Substitutions in an antibody Fv against a HEAT repeat protein

A histidine on a helical face of the target, a HEAT repeat domain-containing protein from Bacillota, offers a binder both a flat ring to lie against and a hydrogen-bonding partner. Nearby are tyrosines, leucines, an asparagine and several charged side chains.

Target sequence: MEQHDLSKIQKLQEKGKSDKIIKYLSSSDDTVVVAALEALSRIKDEDSVNSIAHMIDNPDPKIRVEAAKALGSIGTEYAKTYLLHRLNAEQDETVKAAIKEALHTLAEHH

Starting antibody Fv: VH: EVTLKESGPALVKPTQTLTLTCTFSGFSLTTVAMGDGWIRQPPGKALEWLANIFWNDPEYYNPSLKNRLTISKDTSKNQVVLTMTNMDPVDTATYYCARILGGRLDVWGQGTMVTVSS VL: DIQMTQSPSSLSASVGDRVTITCLASEDILAILAWYQQKPGKAPKLLIYAASKLQSGVPSRFSGSGSGTDYTLTISSLQPEDFATYYCQQYLLVPWTFGGGTKVEIK

Structure prediction before any mutation:
């Protein structure tokens, strides 16, 4: 089931079907959620960016780390704004480090 | 055109609560990445950040003011309100509100002078 | 808290001079730094954001540079309207903090 979902996400990414990948962000399986975040970060359309941005506030710190990486990969001003906002609310040191790394990547390209 | 204007009392007595209103136009705090911040400047001294509020409701406060500050917004009126309790003569300053865009304070109000004196 | 140390606290310069103002952060601020100009009795005006990006409407004689903890504002050829106080500010972490200011005076 998990492996089937991962294969499906990969095929949807290749076709740019962000609307279908976004539905996987609600999975109870963290591996599926992470795969969806990575796929959306490669598509980078408006719906992908908005859906990743909402995941920066996820209650699971591992998911917040992956959302931060995805926003850093996207590289837009909106992505930077969500990263700055979350950094100041964040209590988890691993998530803070991931956000700072994402912001550092953005600064090098701007 | 983006504008902000501070309003409130020019004179406050020690121990009283200061209430300042920022009324703005040309932007909405419902827009993603928008915020409003308060900054003060005692006469002849440097700028000091007080508080921020953002489109998605987070509030941030300068911890040096020991929970004396409360910031709130009324997006239907294009207003942000700052309250500061237990005023003291050292709080005498010009108080500014400013728009936050992308993390930067890009448009400032003209400021309002608040004197705290017996 | 991130402390911003600005130097010099004041300087005297002539019209046409190249002016350099420095700002030192107590820790890496990832180029998330702004510069403001303030004239007496007026609100601050944003000049530079993200350490090096020129705010719309600001003359090109203003430039910003730096990374990590060390940042610089440069005025390439000082004009009469540039005599003012300049502040740096980090906006990476709350509390947001300003430098102490640099007053640029006519020589």
């Amino acid at each position: 089931m998990e492996q089937h979902d991962l294969s499906k996400i990969q095929k949807l990414q290749e076709k740019g079907k962000s609307d279908k990948i976004i539905k996987y962000l609600s999975s109870s399986d963290d591996t599926v959620v992470v795969a969806a975040l990575e796929a959306l970060s490669r598509i980078k359309d408006e719906d992908s960016v908005n859906s990743i941005a909402h995941m920066i506030d996820n209650p699971d710190p591992k998911i917040r780390v992956e959302a931060a990486k995805a926003l850093g990969s996207i590289g837009t001003e909106y992505a930077k704004t969500y990263l700055l906002h979350r950094l100041n609310a964040e209590q988890d040191e691993t998530v803070k480090a991931a956000i700072k790394e994402a912001l550092h990547t953005l600064a090098e390209h701007h | 055109e983006v504008t902000l204007k501070e309003s409130g009392p020019a004179l406050v007595k020690p121990t009283q609560t200061l209430t300042l209103t920022c009324t703005f136009s040309g932007f909405s705090l419902t827009t993603v990445a928008m915020g409003d911040g308060w900054i003060r400047q005692p006469p002849g001294k440097a700028l000091e950040w007080l508080a921020n509020i953002f489109w998605n409701d987070p509030e941030y406060y300068n911890p040096s003011l020991k929970n004396r500050l409360t910031i709130s917004k009324d997006t239907s009126k294009n207003q942000v309100v700052l309250t500061m309790t237990n005023m003291d003569p050292v709080d005498t300053a010009t108080y500014y509100c400013a728009r936050i865009l992308g993390g930067r304070l890009d448009v400032w109000g003209q400021g309002t002078m608040v004197t705290v004196s017996s | 808290d991130i402390q911003m140390t600005q130097s010099p606290s004041s300087l005297s310069a002539s019209v046409g001079d190249r002016v350099t103002i420095t700002c030192l952060a107590s820790e890496d601020i990832l180029a998330i730094l702004a510069w403001y100009q303030q004239k007496p009795g007026k609100a601050p005006k944003l000049l530079i954001y993200a350490a090096s990006k020129l705010q719309s409407g600001v003359p090109s004689r203003f430039s910003g540079s730096g990374s990590g903890t060390d940042y610089t504002l440069t005025i390439s050829s000082l004009q009469p309207e540039d005599f003012a106080t300049y502040y740096c500010q980090q906006y990476l972490l709350v509390p947001w903090t300003f430098g102490g200011g640099t007053k640029v005076e006519i020589k």

All structures and binding outcomes here are computational predictions, and none has been measured. Binder residues are marked HC (heavy chain) or LC (light chain), and unmarked residues belong to the target. Numbering is sequential along each chain and follows no antibody scheme.

In the starting model, HC P58 and HC Y60 meet the histidine, H85, while HC V32 and HC W55 cover Y78, T81 and Y82. The light chain lies across L84, L87, N88, K100, L103 and H104. Each variant is made from and compared with the template, the best design so far.

1. HC V32Y, in CDR-H1, leaves the modelled interface about level. The valine rests against Y78, whereas the tyrosine reaches N50 and Y82 and hydrogen-bonds to the latter. The HC G102 backbone also gains a hydrogen bond to T81, and LC Y91 meets L84. These additions may merely offset the lost Y78 contact. The valine stays.

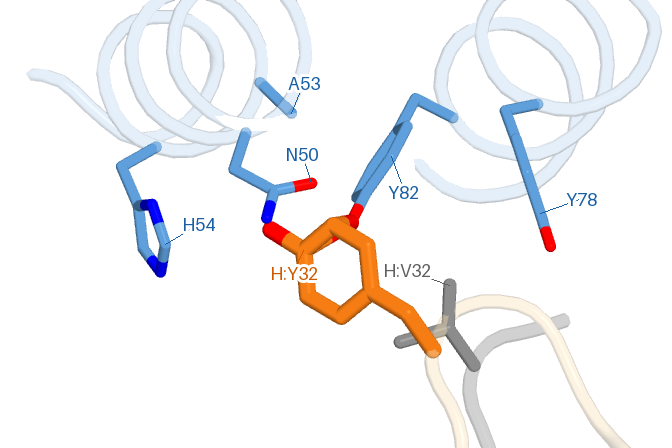
HC V32Y, with the old side chain in gray, the new one in orange and target residues including N50, Y78 and Y82 in blue. Here and below, any dashes link polar atoms that lie close in one sampled model; the description keeps to bonds found in a majority of the models.

2. With LC L92E, in CDR-L3, the modelled interface deteriorates sharply. The leucine lies against L87, and its backbone hydrogen-bonds to N88. The variant cannot be placed reliably on the target, so its contacts are unknown, but a charged carboxylate is plausibly a poor neighbour for this nonpolar patch. The template is unchanged.

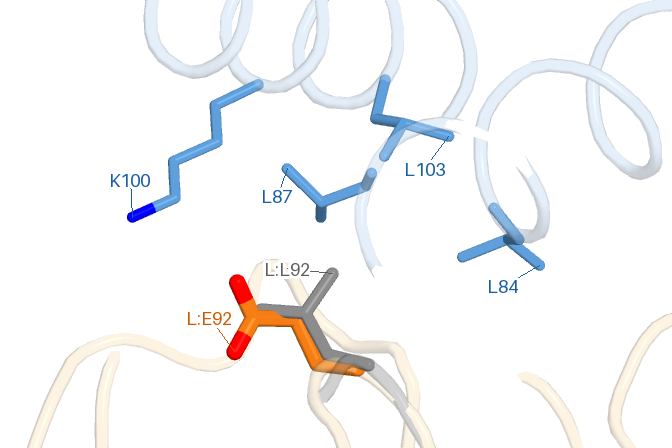
LC L92E laid onto the template's pose, with target L84, L87, K100 and L103.

3. LC L92Y, at the same position, underperforms severely in silico. Again the model gives no dependable binding arrangement to compare with the leucine's contacts at L87 and N88. Tyrosine is neutral, so charge alone cannot explain both losses; its rigid shape or polar tip may fit poorly. The leucine is kept.

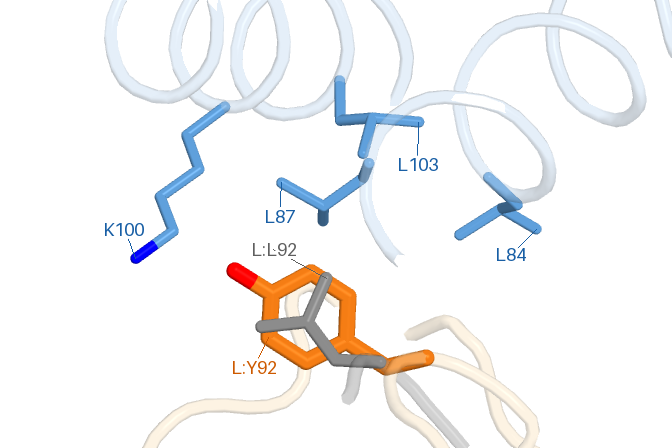
LC L92Y with target L84, L87, K100 and L103.

4. HC G103F, in CDR-H3, improves the modelled interface greatly. Glycine has no side chain and makes no consistent contact here, while the phenyl ring settles against T81, L84 and H85. Residues three or four apart share a face of a helix, and the ring probably buries surface there that was left uncovered. This variant becomes the template.

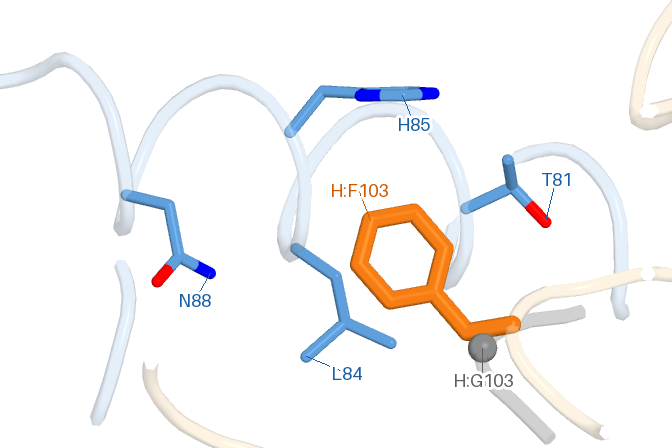
HC G103F with target T81, L84, H85 and N88.

5. The CDR-H2 variant HC F54W performs much like the template in silico. Either ring lies against H85. Elsewhere, HC A33 gains contact with T81, while LC L30 parts from L103 and LC I32 from K80. The larger ring seems to redistribute contacts without net benefit, and it is not adopted.

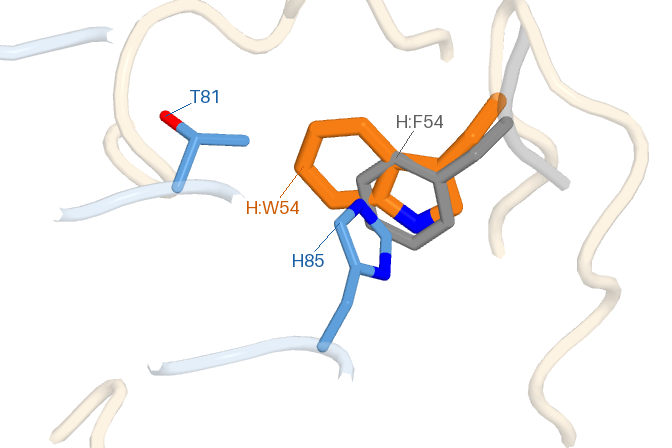
HC F54W with target T81 and H85.

6. HC Y60H, also in CDR-H2, underperforms in silico. The tyrosine hydrogen-bonds to H85 and rests against both H85 and N88, whereas the shorter histidine only grazes H85. HC A33 also loses Y78. The cost could lie in these losses or in the histidine itself, and this variant cannot separate the two. The tyrosine remains.

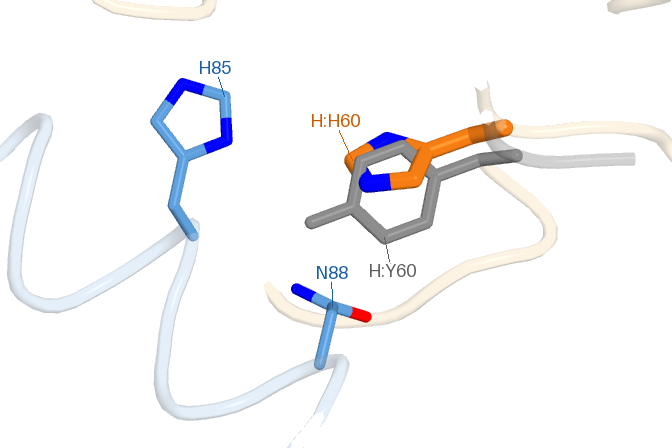
HC Y60H with target H85 and N88.

7. With LC L93Y, in CDR-L3, the modelled interface deteriorates. The tyrosine preserves the leucine's contact with L87 and adds a hydrogen bond to K100, so the contacts do not account for the decline. In general, a bond to a flexible lysine can be worth little, since water competes for it. The substitution is dropped.

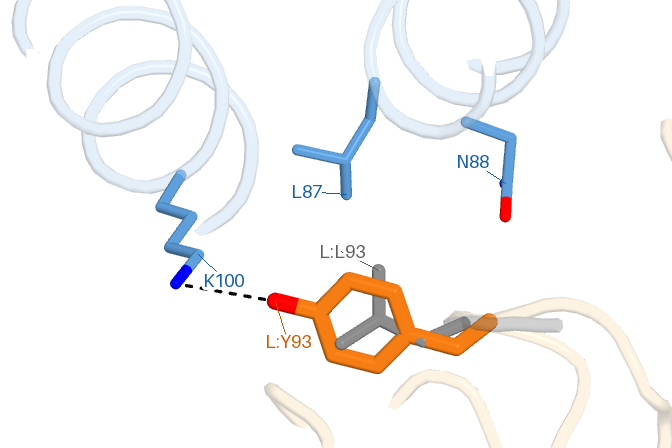
LC L93Y with target L87, N88 and K100.

8. HC F103Y makes no appreciable difference to the modelled interface. The CDR-H3 ring still covers T81, L84 and H85, and now hydrogen-bonds to H85. However, HC Y60 loses its own bond to that histidine, and HC A33 loses Y78. One hydrogen bond appears to replace another, and the template keeps phenylalanine.

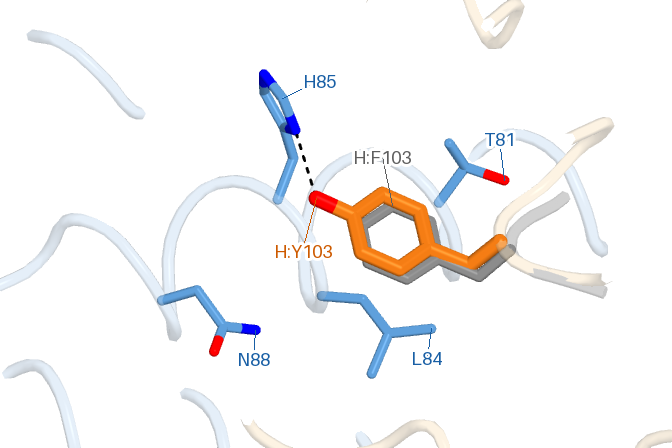
HC F103Y with target T81, L84, H85 and N88.

9. HC P58I, in CDR-H2, outperforms the template in silico. Proline and isoleucine both touch H85, so no new partner explains the gain. The branched side chain may fit the imidazole ring more closely, or removing proline's backbone constraint may let the loop settle. The substitution is carried forward.

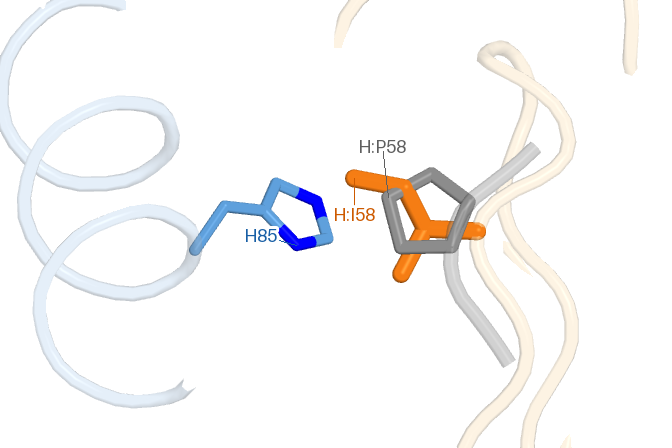
HC P58I with target H85.

10. LC L93H, in CDR-L3, underperforms in silico. Histidine meets L87 just as leucine does, leaving no obvious cause among the contacts. Together with the tyrosine result, this suggests that an aliphatic side chain suits the position better than a ring bearing polar atoms. The leucine is retained.

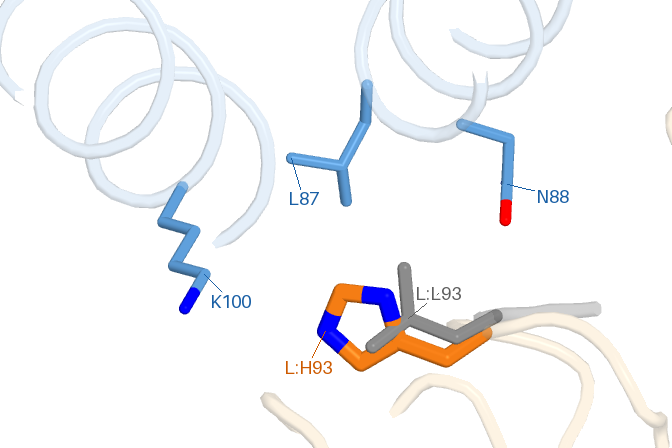
LC L93H with target L87, N88 and K100.

11. With HC G102F, in CDR-H3, the modelled interface improves. The glycine only brushes E77 and T81, whereas the phenylalanine lies against E77 and Y78. LC I32 also picks up contact with L84. The ring probably helps by covering the target's tyrosine and the nonpolar stem of the glutamate. This variant is the new template.

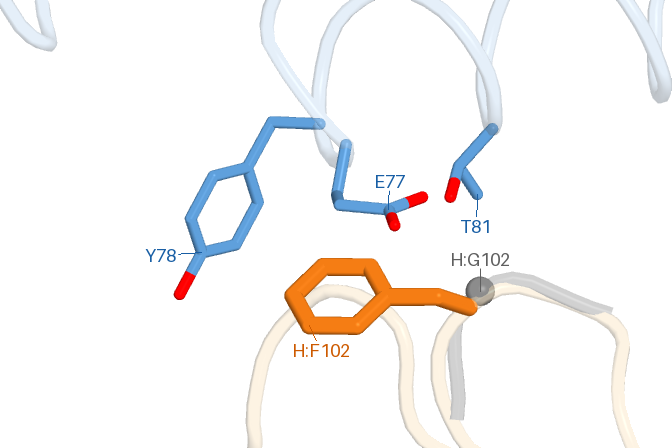
HC G102F with target E77, Y78 and T81.

12. LC L92W, in CDR-L3, underperforms the template in silico. The indole keeps L87 and extends to K100 and L103, but the backbone hydrogen bond to N88 disappears and LC I32 loses L103. Its bulk may shift the loop and crowd that neighbour, costing more than the added reach returns. The leucine stays.

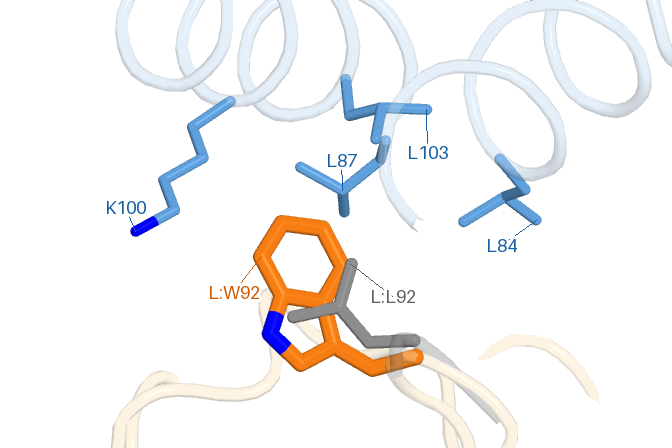
LC L92W with target L84, L87, K100 and L103.

13. HC R104N, in CDR-H3, leaves the modelled interface essentially as good as before. The arginine forms a salt bridge with E77, while the asparagine has no lasting contact with the target. LC K53 now pairs with E77, which may compensate, and LC L30 loses H104. The template keeps arginine.

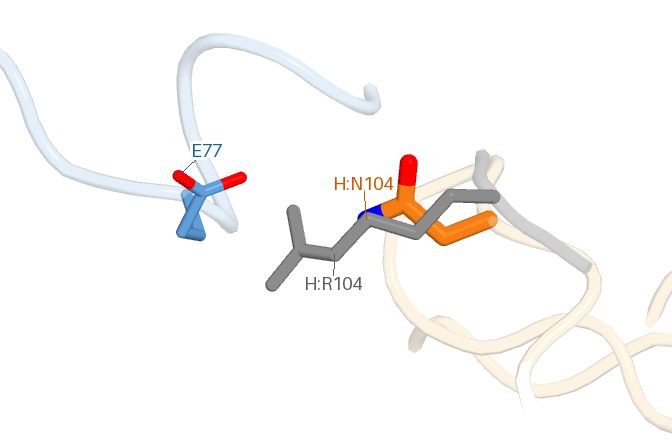
HC R104N with target E77.

14. HC Y60N, in CDR-H2, roughly matches the template in silico. The asparagine gives up the tyrosine's hydrogen bond to H85 and its packing against H85 and N88. Those contacts thus appear dispensable, at least in this template. The earlier decline with histidine may reflect that particular side chain, or a template that still lacked HC I58 and HC F102. The substitution is not adopted.

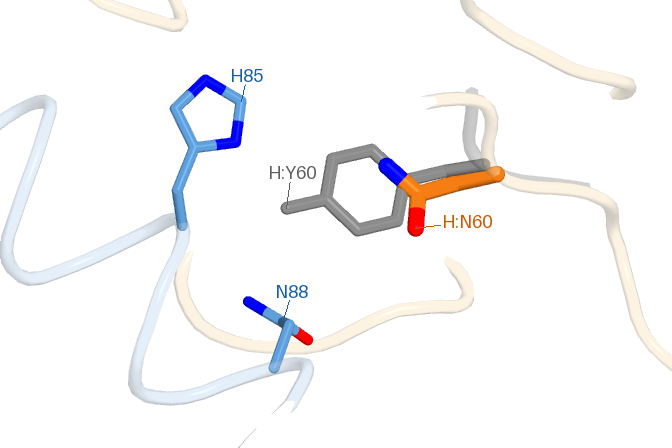
HC Y60N with target H85 and N88.

15. With LC V94G, in CDR-L3, the modelled interface holds steady. The valine's packing against N88 is lost, but the backbone hydrogen bond to N88 needs no side chain and survives. LC W96 also comes into contact with N88, perhaps standing in for the valine. The template is unchanged.

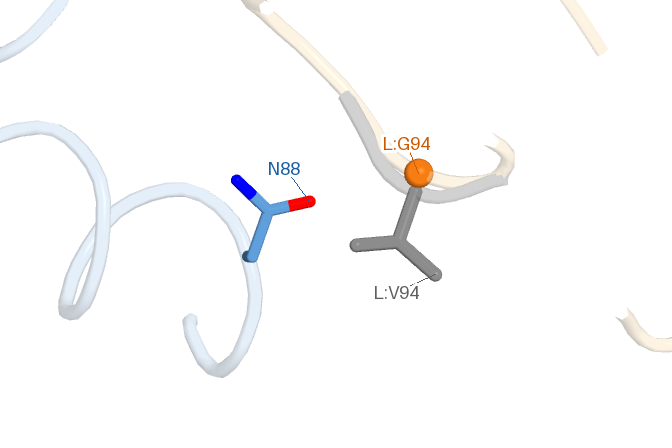
LC V94G with target N88.

16. The framework substitution LC Y49Q is about neutral in silico. Tyrosine and glutamine each make only glancing contact with E77, consistent with a peripheral position. HC R104 comes near the similarly charged K80 and LC L30 loses H104, without evident net cost. The tyrosine remains.

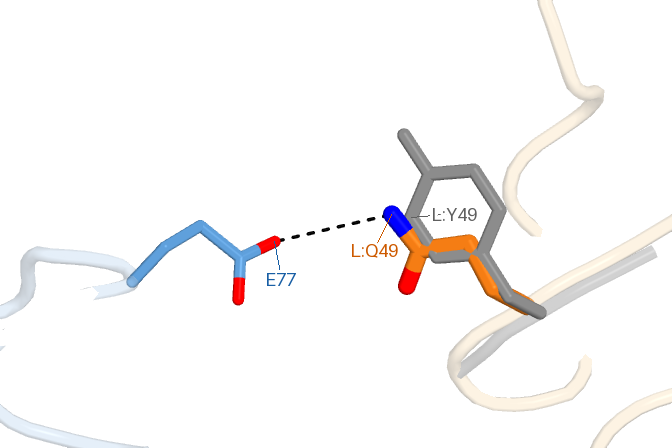
LC Y49Q with target E77.

The best design overall carries HC G103F, HC P58I and HC G102F. It far outperforms the starting design in silico, and its interface is predicted with confidence.

Final sequence: VH: EVTLKESGPALVKPTQTLTLTCTFSGFSLTTVAMGDGWIRQPPGKALEWLANIFWNDIEYYNPSLKNRLTISKDTSKNQVVLTMTNMDPVDTATYYCARILFFRLDVWGQGTMVTVSS VL: DIQMTQSPSSLSASVGDRVTITCLASEDILAILAWYQQKPGKAPKLLIYAASKLQSGVPSRFSGSGSGTDYTLTISSLQPEDFATYYCQQYLLVPWTFGGGTKVEIK

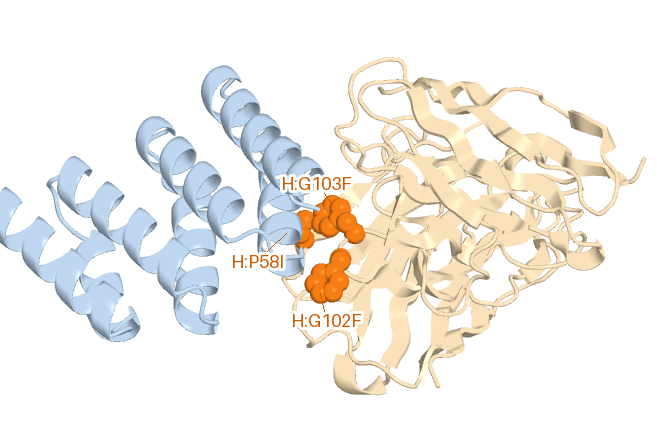
The whole final complex, with the target in pale blue, the binder in pale orange and the side chains that differ from the start as orange spheres.

The predictions favor a binder that covers the helical face from E77 to N88 with well-fitted nonpolar side chains. The largest gain comes from an aromatic ring at HC 103, where phenylalanine and tyrosine serve about equally against T81, L84 and H85. Phenylalanine at HC 102, against E77 and Y78, and isoleucine at HC 58, against H85, each add to it. On the light chain, the models prefer leucine at LC 92 and LC 93 beside L87, with backbone hydrogen bonds from LC 92 and LC 94 to N88.

The predictions argue against glutamate and tyrosine at LC 92 above all, and also against tryptophan there, tyrosine or histidine at LC 93, and histidine at HC 60. HC 32, HC 54, HC 104, LC 49 and LC 94 each tolerate the substitution tested, and HC 60 tolerates asparagine. Variants that add hydrogen bonds bring no predicted gain. What the models favor is aromatic packing from CDR-H3 in place of glycine, with the CDR-L3 leucines left intact.